Side-chain changes in a minibinder against a viral RNase H domain

The target is the RNase H type-1 domain of the gibbon ape leukemia virus Gag-Pol polyprotein.

Target sequence: LPGVPTWYTDGSSFITEGKRRAGAPIVDGKRTVWASSLPEGTSAQKAELVALTQALRLAEGKNINIYTDSRYAFATAHIHGAIYKQRGLLTSAGKDIKNKEEILALLEAIHLPRRVAIIHCPGHQRGSNPVATGNRRADEAAKQAAL

Starting binder, the first parent: SEPEDEMRQLDSMFDDWGAILKDAVRKGALTLSIGRALLRFVRRFARENPQLRRAARKIIRDLERLVRILEERERRRQ

Predicted complex (target, then binder):
């Protein structure tokens, strides 16, 4: 969306001192808007879904662009945007769907912003453009939040 | 950001969605317009991410079949 605020999300999950630690941030071009550690054992994909969901919640009633470097979170969000009965569809499938709780939370949150664009960007870009810088800031914030 | 882990998880995601969509078609909970929109999205996603073409091949075939089923149901209602 042109002319609206832009947020960058990320999720990090790594093993340190024998424990799996995870963090989820939201940053803009200047500062960390929100960040949190996530429960021990949280996977990278769960962390990405949690970060995107929280960005949507914080953007309630706003017009906003949200970048993620996760193809998984990006595809999950866009598939939901095409299906209006997704919660019932997930429940009725009768299959153990990976990250079901996190996907259901995303589905609830995706309608909270007034207007939103969820945009995929490649991770770990070296350039000085806003998207590359924003993604690197989000990556750093995720790692700090997890510690 | 481990490419093999992301590919495995995307493949699992596509399988999960394939099963959900097949069940939705059987129960009459998926419309033709939504089925077509999903097919367009997955085709575009695979085109823009060539490394995912193999993982997306099965879901694209499944969606094409489901859309044909929905198209046949629409003709019978007319």
């Amino acid at each position: 969306l042109p002319g609206v605020p832009t947020w960058y999300t990320d999720g990090s999950s790594f093993i340190t001192e024998g424990k799996r630690r995870a963090g989820a941030p939201i940053v803009d071009g200047k500062r960390t808007v929100w960040a949190s550690s996530l429960p021990e054992g949280t996977s990278a994909q769960k962390a990405e879904l949690v970060a995107l969901t929280q960005a949507l919640r914080l953007a309630e009633g706003k017009n906003i662009n949200i970048y993620t470097d996760s193809r998984y979170a990006f595809a999950t969000a866009h598939i939901h945007g095409a299906i209006y009965k997704q919660r019932g569809l997930l429940t009725s499938a009768g299959k153990d769907i990976k990250n079901k709780e996190e996907i259901l939370a995303l589905l609830e949150a995706i309608h909270l912003p007034r207007r939103v664009a969820i945009i995929h960007c490649p991770g770990h870009q070296r350039g000085s453009n806003p998207v590359a810088t924003g993604n690197r800031r989000a990556d750093e914030a995720a790692k700090q939040a997890a510690l | 950001s481990e490419p093999e882990d992301e590919m495995r998880q995307l493949d699992s995601m596509f399988d999960d969605w394939g099963a959900i969509l097949k069940d939705a078609v059987r129960k009459g909970a998926l419309t033709l317009s939504i089925g077509r929109a999903l097919l367009r999205f997955v085709r575009r996603f695979a085109r823009e991410n060539p490394q995912l073409r193999r993982a997306a091949r099965k879901i694209i075939r499944d969606l094409e079949r489901l859309v044909r089923i929905l198209e046949e149901r629409e003709r019978r209602r007319q």

However plausible they look, all structures and binding effects here are computed predictions, not measurements.

Mutant 1. In the binder, Q9 hydrogen-bonds to target Q45, L10 rests against target R71 and Y72, and F41 meets target F74, A75, H78 and I79. What would you expect Q9→I, L10→D and F41→Q to do to binding? Result: Weaken it greatly, by prediction, so the parent stays. No reliable bound structure emerges. Making two hydrophobic contact residues polar is a likely cause, though the three changes cannot be separated.

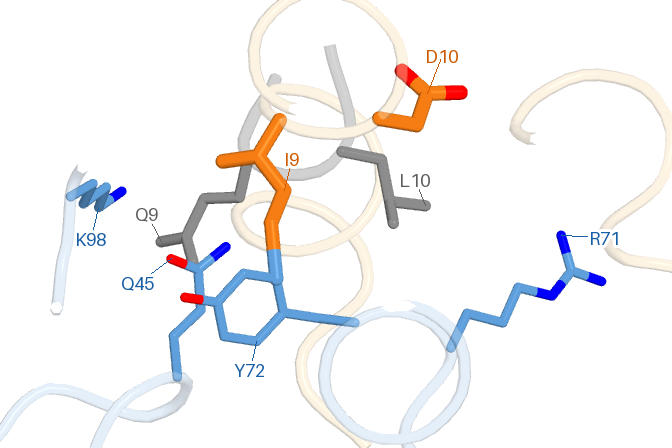
Q9→I and L10→D with target Q45, R71, Y72 and K98, showing old side chains in gray, new ones in orange and target residues in blue. Throughout, dashed lines are the polar contacts of just the one model drawn; the discussion ignores those that don't recur across predictions.

Mutant 2. Binder D23 and K27 only graze target A93 and S92, while F41 lies against a target helix. With D23→F, K27→S and F41→Y, how would predicted affinity compare with the parent's? Result: Lower, and the changes are dropped. The binder cannot be placed with confidence. Tyrosine's hydroxyl may suit that largely nonpolar patch poorly, but the other changes could also be responsible.

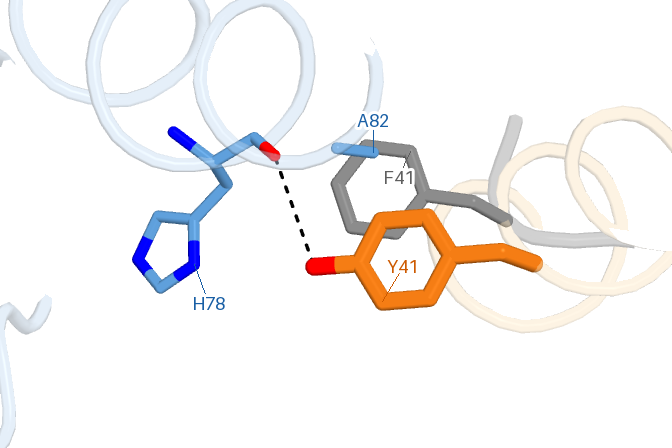
F41→Y with target H78 and A82, the parent overlaid on the new pose.

Mutant 3. Along the binder's first helix, M13 contacts target Y72 and A75, A19 brushes target K95, and I20 meets target I97. Do M13→I, A19→R and I20→R improve predicted affinity? Result: No, it is far poorer, and the parent stays. There is no dependable pose to inspect, but the arginines may be unwelcome beside the target's positive K95 and nonpolar I97.

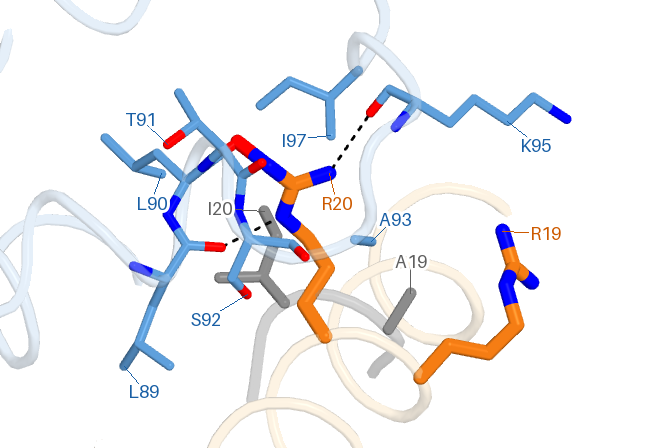
I20→R and A19→R with target residues including L89, L90, K95 and I97.

Mutant 4. Binder L38, on the second helix, sits against target I79, A82 and I83. Does L38→F gain or lose predicted affinity? Result: Neither, so leucine stays. Phenylalanine keeps both isoleucine contacts but loses A82, suggesting that this hydrophobic patch accepts a larger side chain without rewarding it.

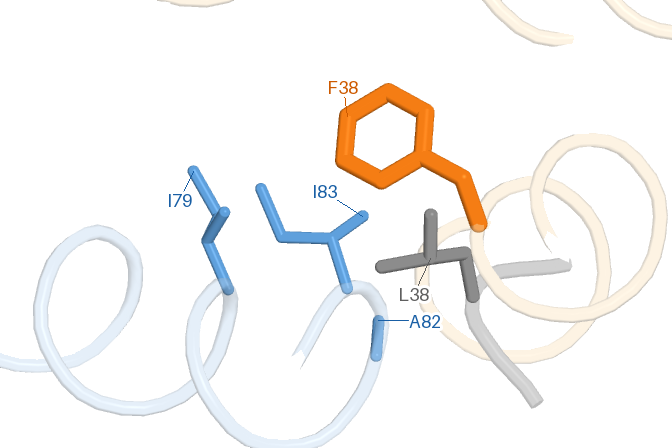
L38→F with target I79, A82 and I83.

Mutant 5. Binder A19 makes only glancing contact with target K95. Should A19→Q be considered a downgrade? Result: No, it is predicted to be a lateral move and is not kept. The glutamine finds no lasting partner on the target, which probably explains the indifference.

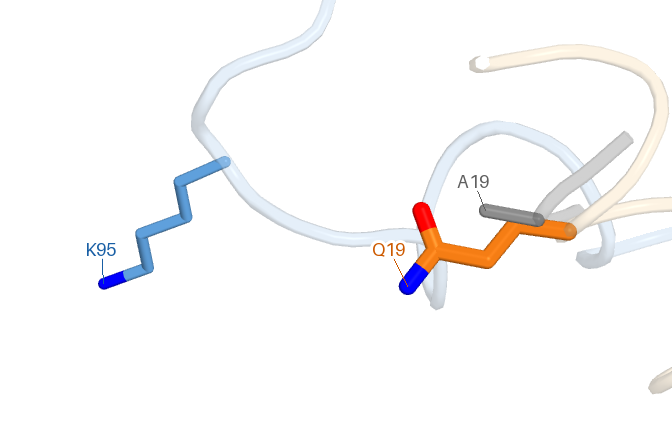
A19→Q with target K95.

Mutant 6. Binder K27, late in the first helix, just reaches target S92. Is predicted binding up, down or flat after K27→H? Result: Flat, and lysine stays. Histidine touches S92 just as lightly, so a full positive charge seems unnecessary here.

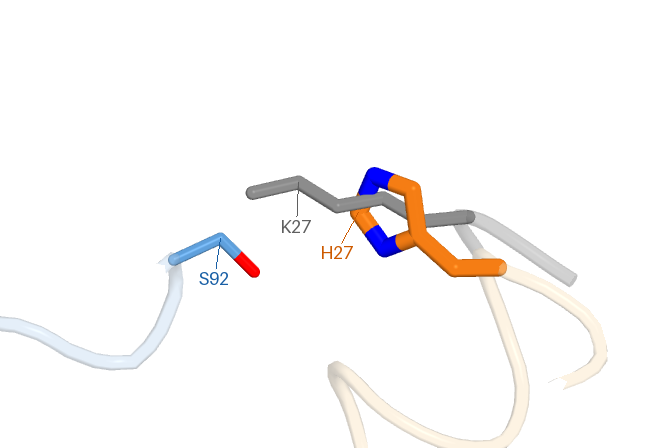
K27→H with target S92.

Mutant 7. The change K27→Q puts a neutral amide at that same binder position beside target S92. What would you expect it to do to binding? Result: Probably nothing, according to the prediction, and the parent stays. Glutamine also skims S92, consistent with a rim position that contributes little.

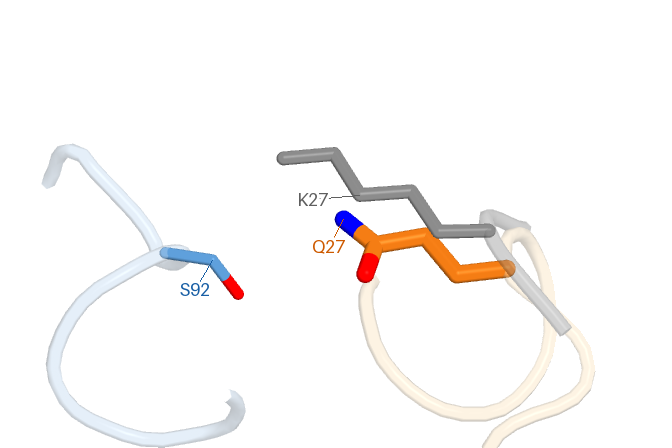
K27→Q with target S92.

Mutant 8. Binder E6, early in the first helix, lies against target R71, forming a salt bridge to its side chain and a hydrogen bond to its backbone. If only E6→Y is made, how does predicted affinity compare? Result: It is much lower, so glutamate stays. No trustworthy pose remains. Tyrosine is bulkier and cannot form the salt bridge, which suggests that E6 is an anchor.

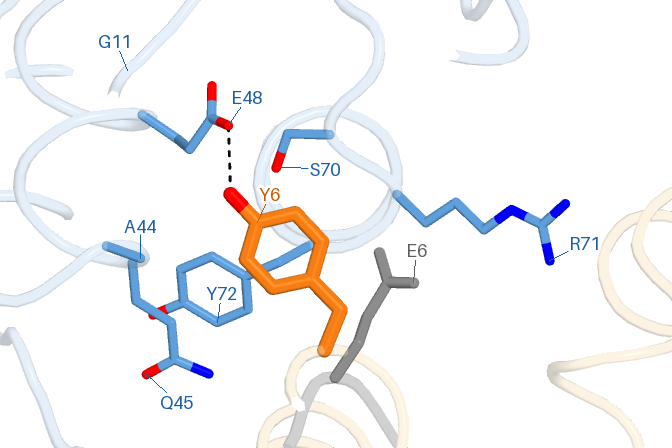
E6→Y with target residues including Q45, S70, R71 and Y72.

Mutant 9. Binder Q9 leans on target Q45 and hydrogen-bonds to it. Does Q9→A give better predicted affinity? Result: Yes, slightly, and this mutant becomes the parent. Alanine gives up the hydrogen bond but contacts target Q45 and Y72. The bond may have been worth little, and alanine's preference for helices could help.

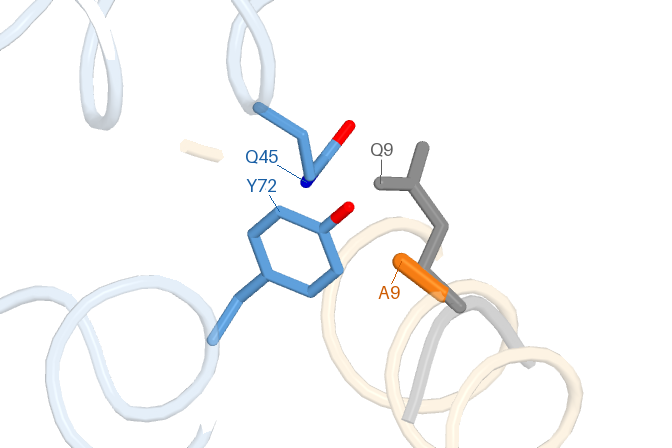
Q9→A with target Q45 and Y72.

Mutant 10. In this parent, P3 and A19 have no persistent target contact, while loop residue A29 rests on target R87. Do P3→Q, A19→Q and A29→K gain or lose predicted affinity? Result: Neither, and none is kept. Both glutamines remain unengaged and K29 only brushes target Q86 and L89, so the new side chains apparently offer little to hold.

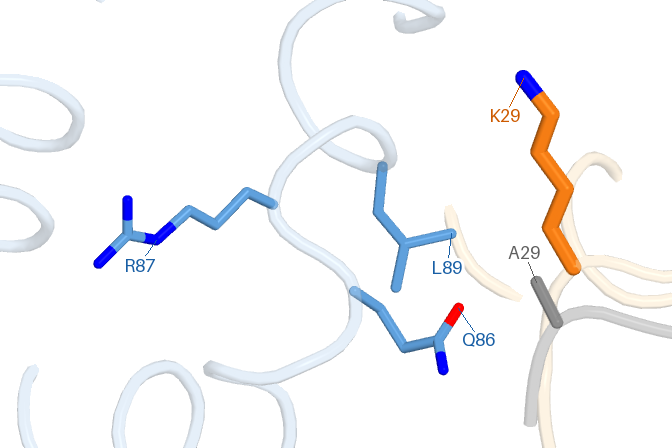
A29→K with target Q86, R87 and L89.

Mutant 11. Binder K27 and T31 lightly touch target R87 and Q86, and loop residue N49 sits against target R71 with a hydrogen bond. Are K27→Y, T31→L and N49→Q a downgrade? Result: Yes, a large predicted one, so the parent stays. The binding pose becomes uncertain, leaving no contacts to explain the loss. Altering two loops might disturb how the binder's helices are arranged.

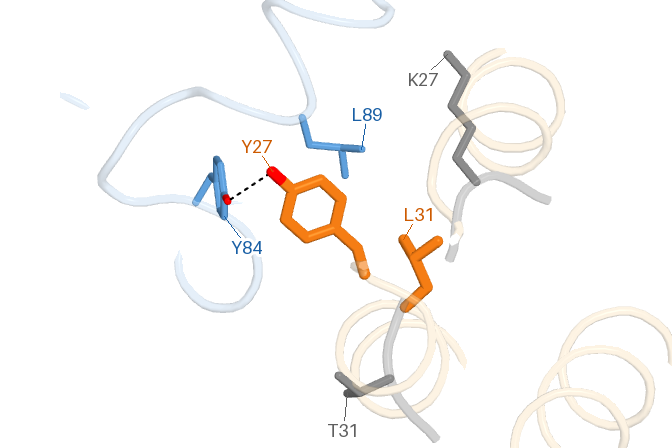
K27→Y and T31→L with target Y84 and L89, the parent overlaid on the new pose.

Mutant 12. Binder M7, in the first helix, has no regular target partner. Binder A29 meets target R87, and I34, in the second helix, meets target A82. Is predicted binding up, down or flat after M7→D, A29→K and I34→E? Result: Sharply up, and all three carry forward. D7 forms a salt bridge with target R71, E34 hydrogen-bonds to target Q86, and K29 grazes target L89 and S92. The acids plausibly complement these arginine-bearing regions, though no single change can be credited.

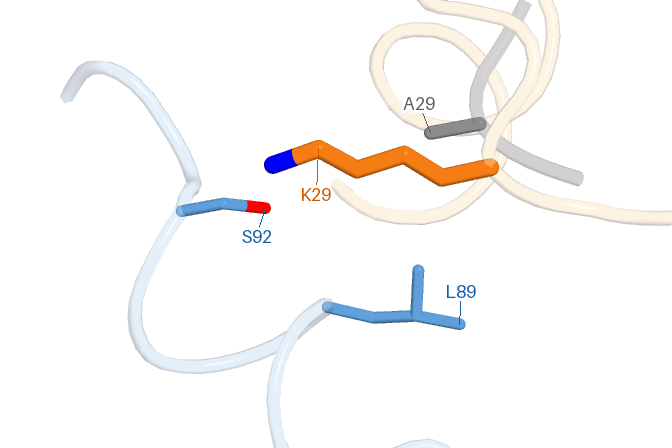
A29→K with target L89 and S92, the parent overlaid on the new pose.

Mutant 13. Binder S12 skims target K98, and W17 lies on target H80 and I83, hydrogen-bonding to the histidine. Binder A55, in the third helix, makes no lasting contact. What should S12→Q, W17→A and A55→F do to binding? Result: Strengthen it, by prediction, making this the parent. Q12 settles against target K98, while A17 and F55 hardly reach the target. Binder M13 gains target A75 and I79, and binder L21 gains target I83. Removing tryptophan may let its neighbors sit closer, but that change is not tested alone.

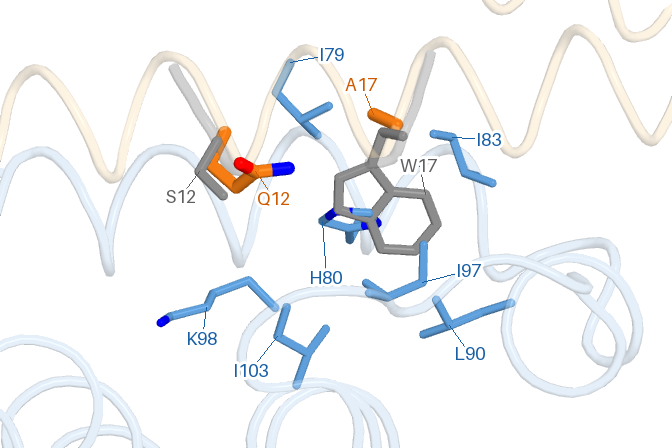
W17→A and S12→Q with target residues including I79, H80, I83 and K98.

Mutant 14. Binder A9 contacts target Q45 and Y72. Imagine a mutant differing only by A9→Y: how would its predicted affinity compare? Result: Slightly higher, and it becomes the parent. Tyrosine keeps both contacts and also reaches target K98, so the modest benefit probably comes from the ring covering more surface.

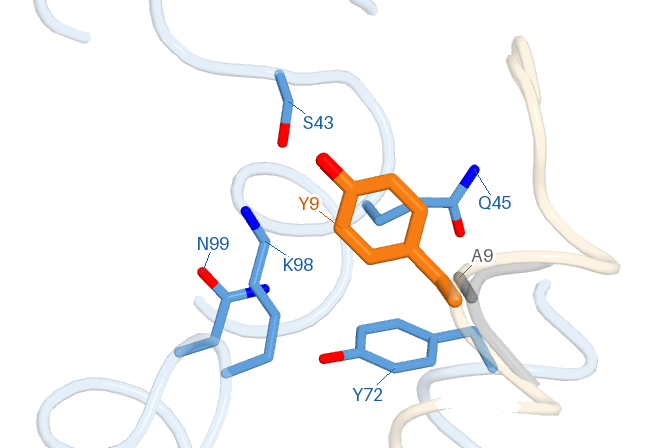
A9→Y with target S43, Q45, Y72, K98 and N99.

Mutant 15. Binder D23 has only a faint contact with target S92. Does D23→Q give better predicted affinity? Result: No, about equal, so aspartate stays. Glutamine lies against target K95, but binder E34 loses a salt bridge it has in the parent, to target R87. Gains and losses across the interface may cancel.

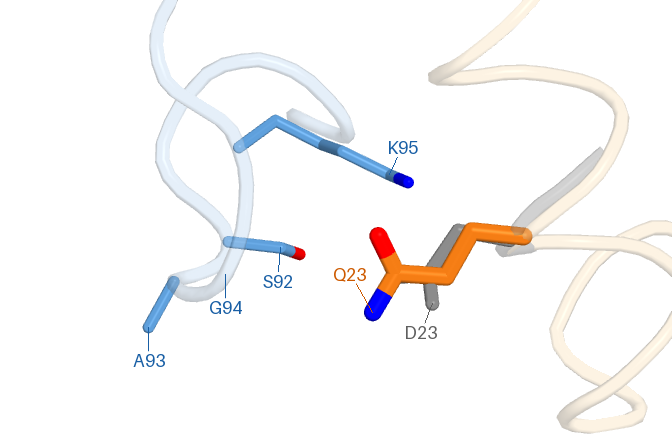
D23→Q with target S92, A93, G94 and K95.

Mutant 16. Binder A37, on the second helix, has no consistent contact with the target. Does A37→H gain or lose predicted affinity? Result: Neither, and it is not kept. Histidine touches target Q86 and hydrogen-bonds to it, but such a bond may merely replace one with water.

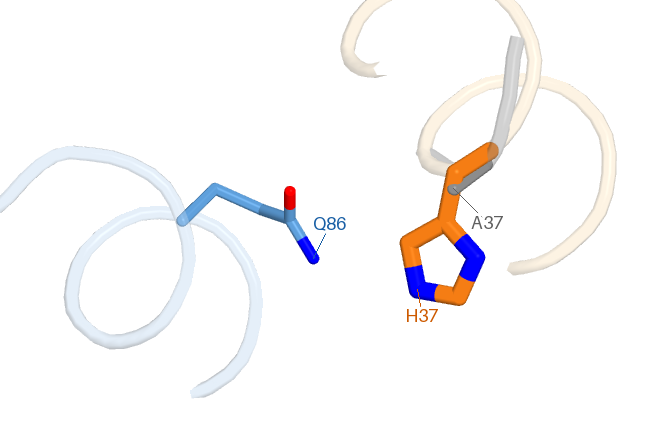
A37→H with target Q86.

Mutant 17. Binder S1 is unengaged, D7 pairs with target R71, and A17 just brushes target I79, H80 and I83. Should S1→N, D7→E and A17→I count as a downgrade? Result: No, the prediction is essentially level, and the parent stays. N1 hydrogen-bonds to target D69, E7 keeps the salt bridge, and I17 engages all three of alanine's neighbors. Binder M13, F14 and L21 each lose a contact, perhaps offsetting the gains.

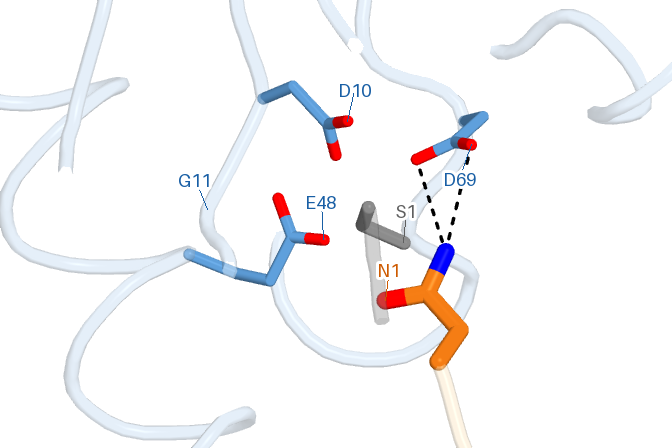
S1→N with target D10, G11, E48 and D69, the parent overlaid on the new pose.

Mutant 18. Binder N49 now rests against target F74. Up, down or flat: predicted binding after N49→M? Result: Flat, so asparagine stays. Methionine keeps that contact and adds target H120, suggesting that this loop position does not need an amide in the current parent.

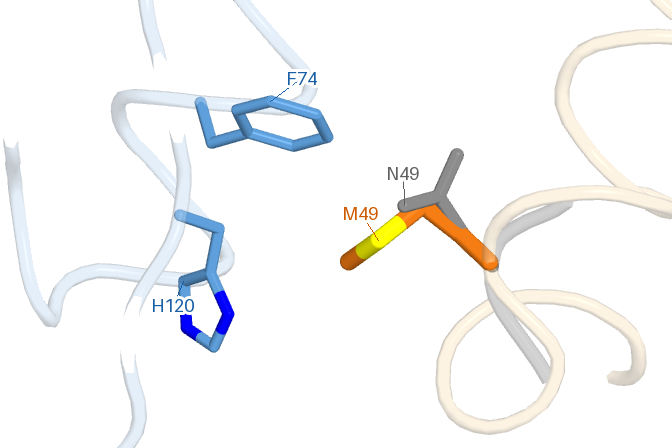
N49→M with target F74 and H120.

Mutant 19. Binder P3 has no stable target contact, while D16 touches target I97 and hydrogen-bonds to the backbone of target K98. Binder Q51, in a loop, meets target R71 and hydrogen-bonds to target H120. What would you expect from P3→E, D16→E and Q51→E? Result: Little change in predicted binding, and none is kept. E16 preserves aspartate's contacts, E3 grazes target R71, and E51 only skims target R71 and H120. Extra negative charge seems to add little without a well-placed partner.

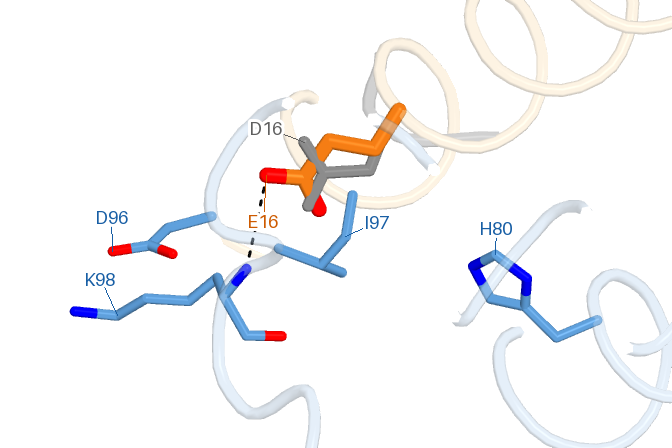
D16→E with target H80, D96, I97 and K98.

The best design overall is mutant 14, which is predicted to bind far better than the start and has a confidently modelled interface. It differs from the start by M7→D, Q9→Y, S12→Q, W17→A, A29→K, I34→E and A55→F.

Final binder: SEPEDEDRYLDQMFDDAGAILKDAVRKGKLTLSEGRALLRFVRRFARENPQLRRFARKIIRDLERLVRILEERERRRQ

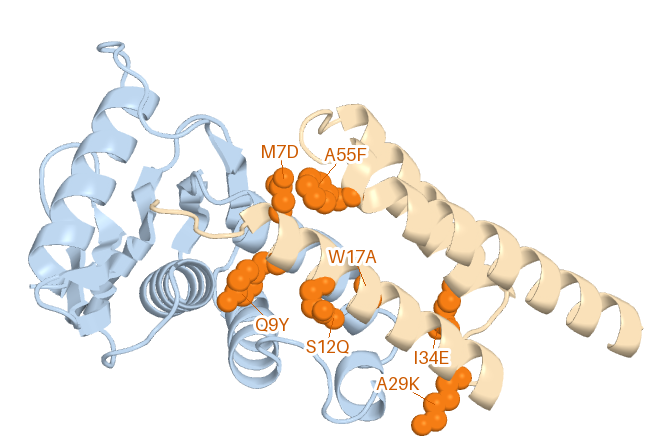
The whole final complex, with the target in pale blue, the binder in pale orange and side chains that differ from the start as orange spheres.

So what does this target want from a binder? The predictions favor acids placed against its arginines. Binder E6 has the clearest support, engaging both the side chain and backbone of target R71. Either D or E at binder position 7 can pair with the same arginine, and binder E34 pairs with target R87 in the final model.

They also favor a hydrophobic face between those charged sites. Binder L10, M13, F14, L21, L38, F41, F45 and L52 cover the helical stretch from target R71 to I83. Binder I20 and A24 meet target L89, with I20 also reaching target I97. At the edge, tyrosine is slightly preferred at binder position 9, binder Q12 rests on target K98, and either acid at binder position 16 can hold that lysine's backbone. Binder position 17 appears not to need tryptophan, since designs with alanine or isoleucine fare alike.

The predictions argue against replacing binder E6 with a bulky neutral ring. Less certainly, because those changes come in groups, they discourage charged or more polar side chains at binder positions 10, 20 and 41, as well as the combination of K27→Y, T31→L and N49→Q. Extra rim contacts from binder positions 23, 37 or 49 bring no predicted advantage on their own.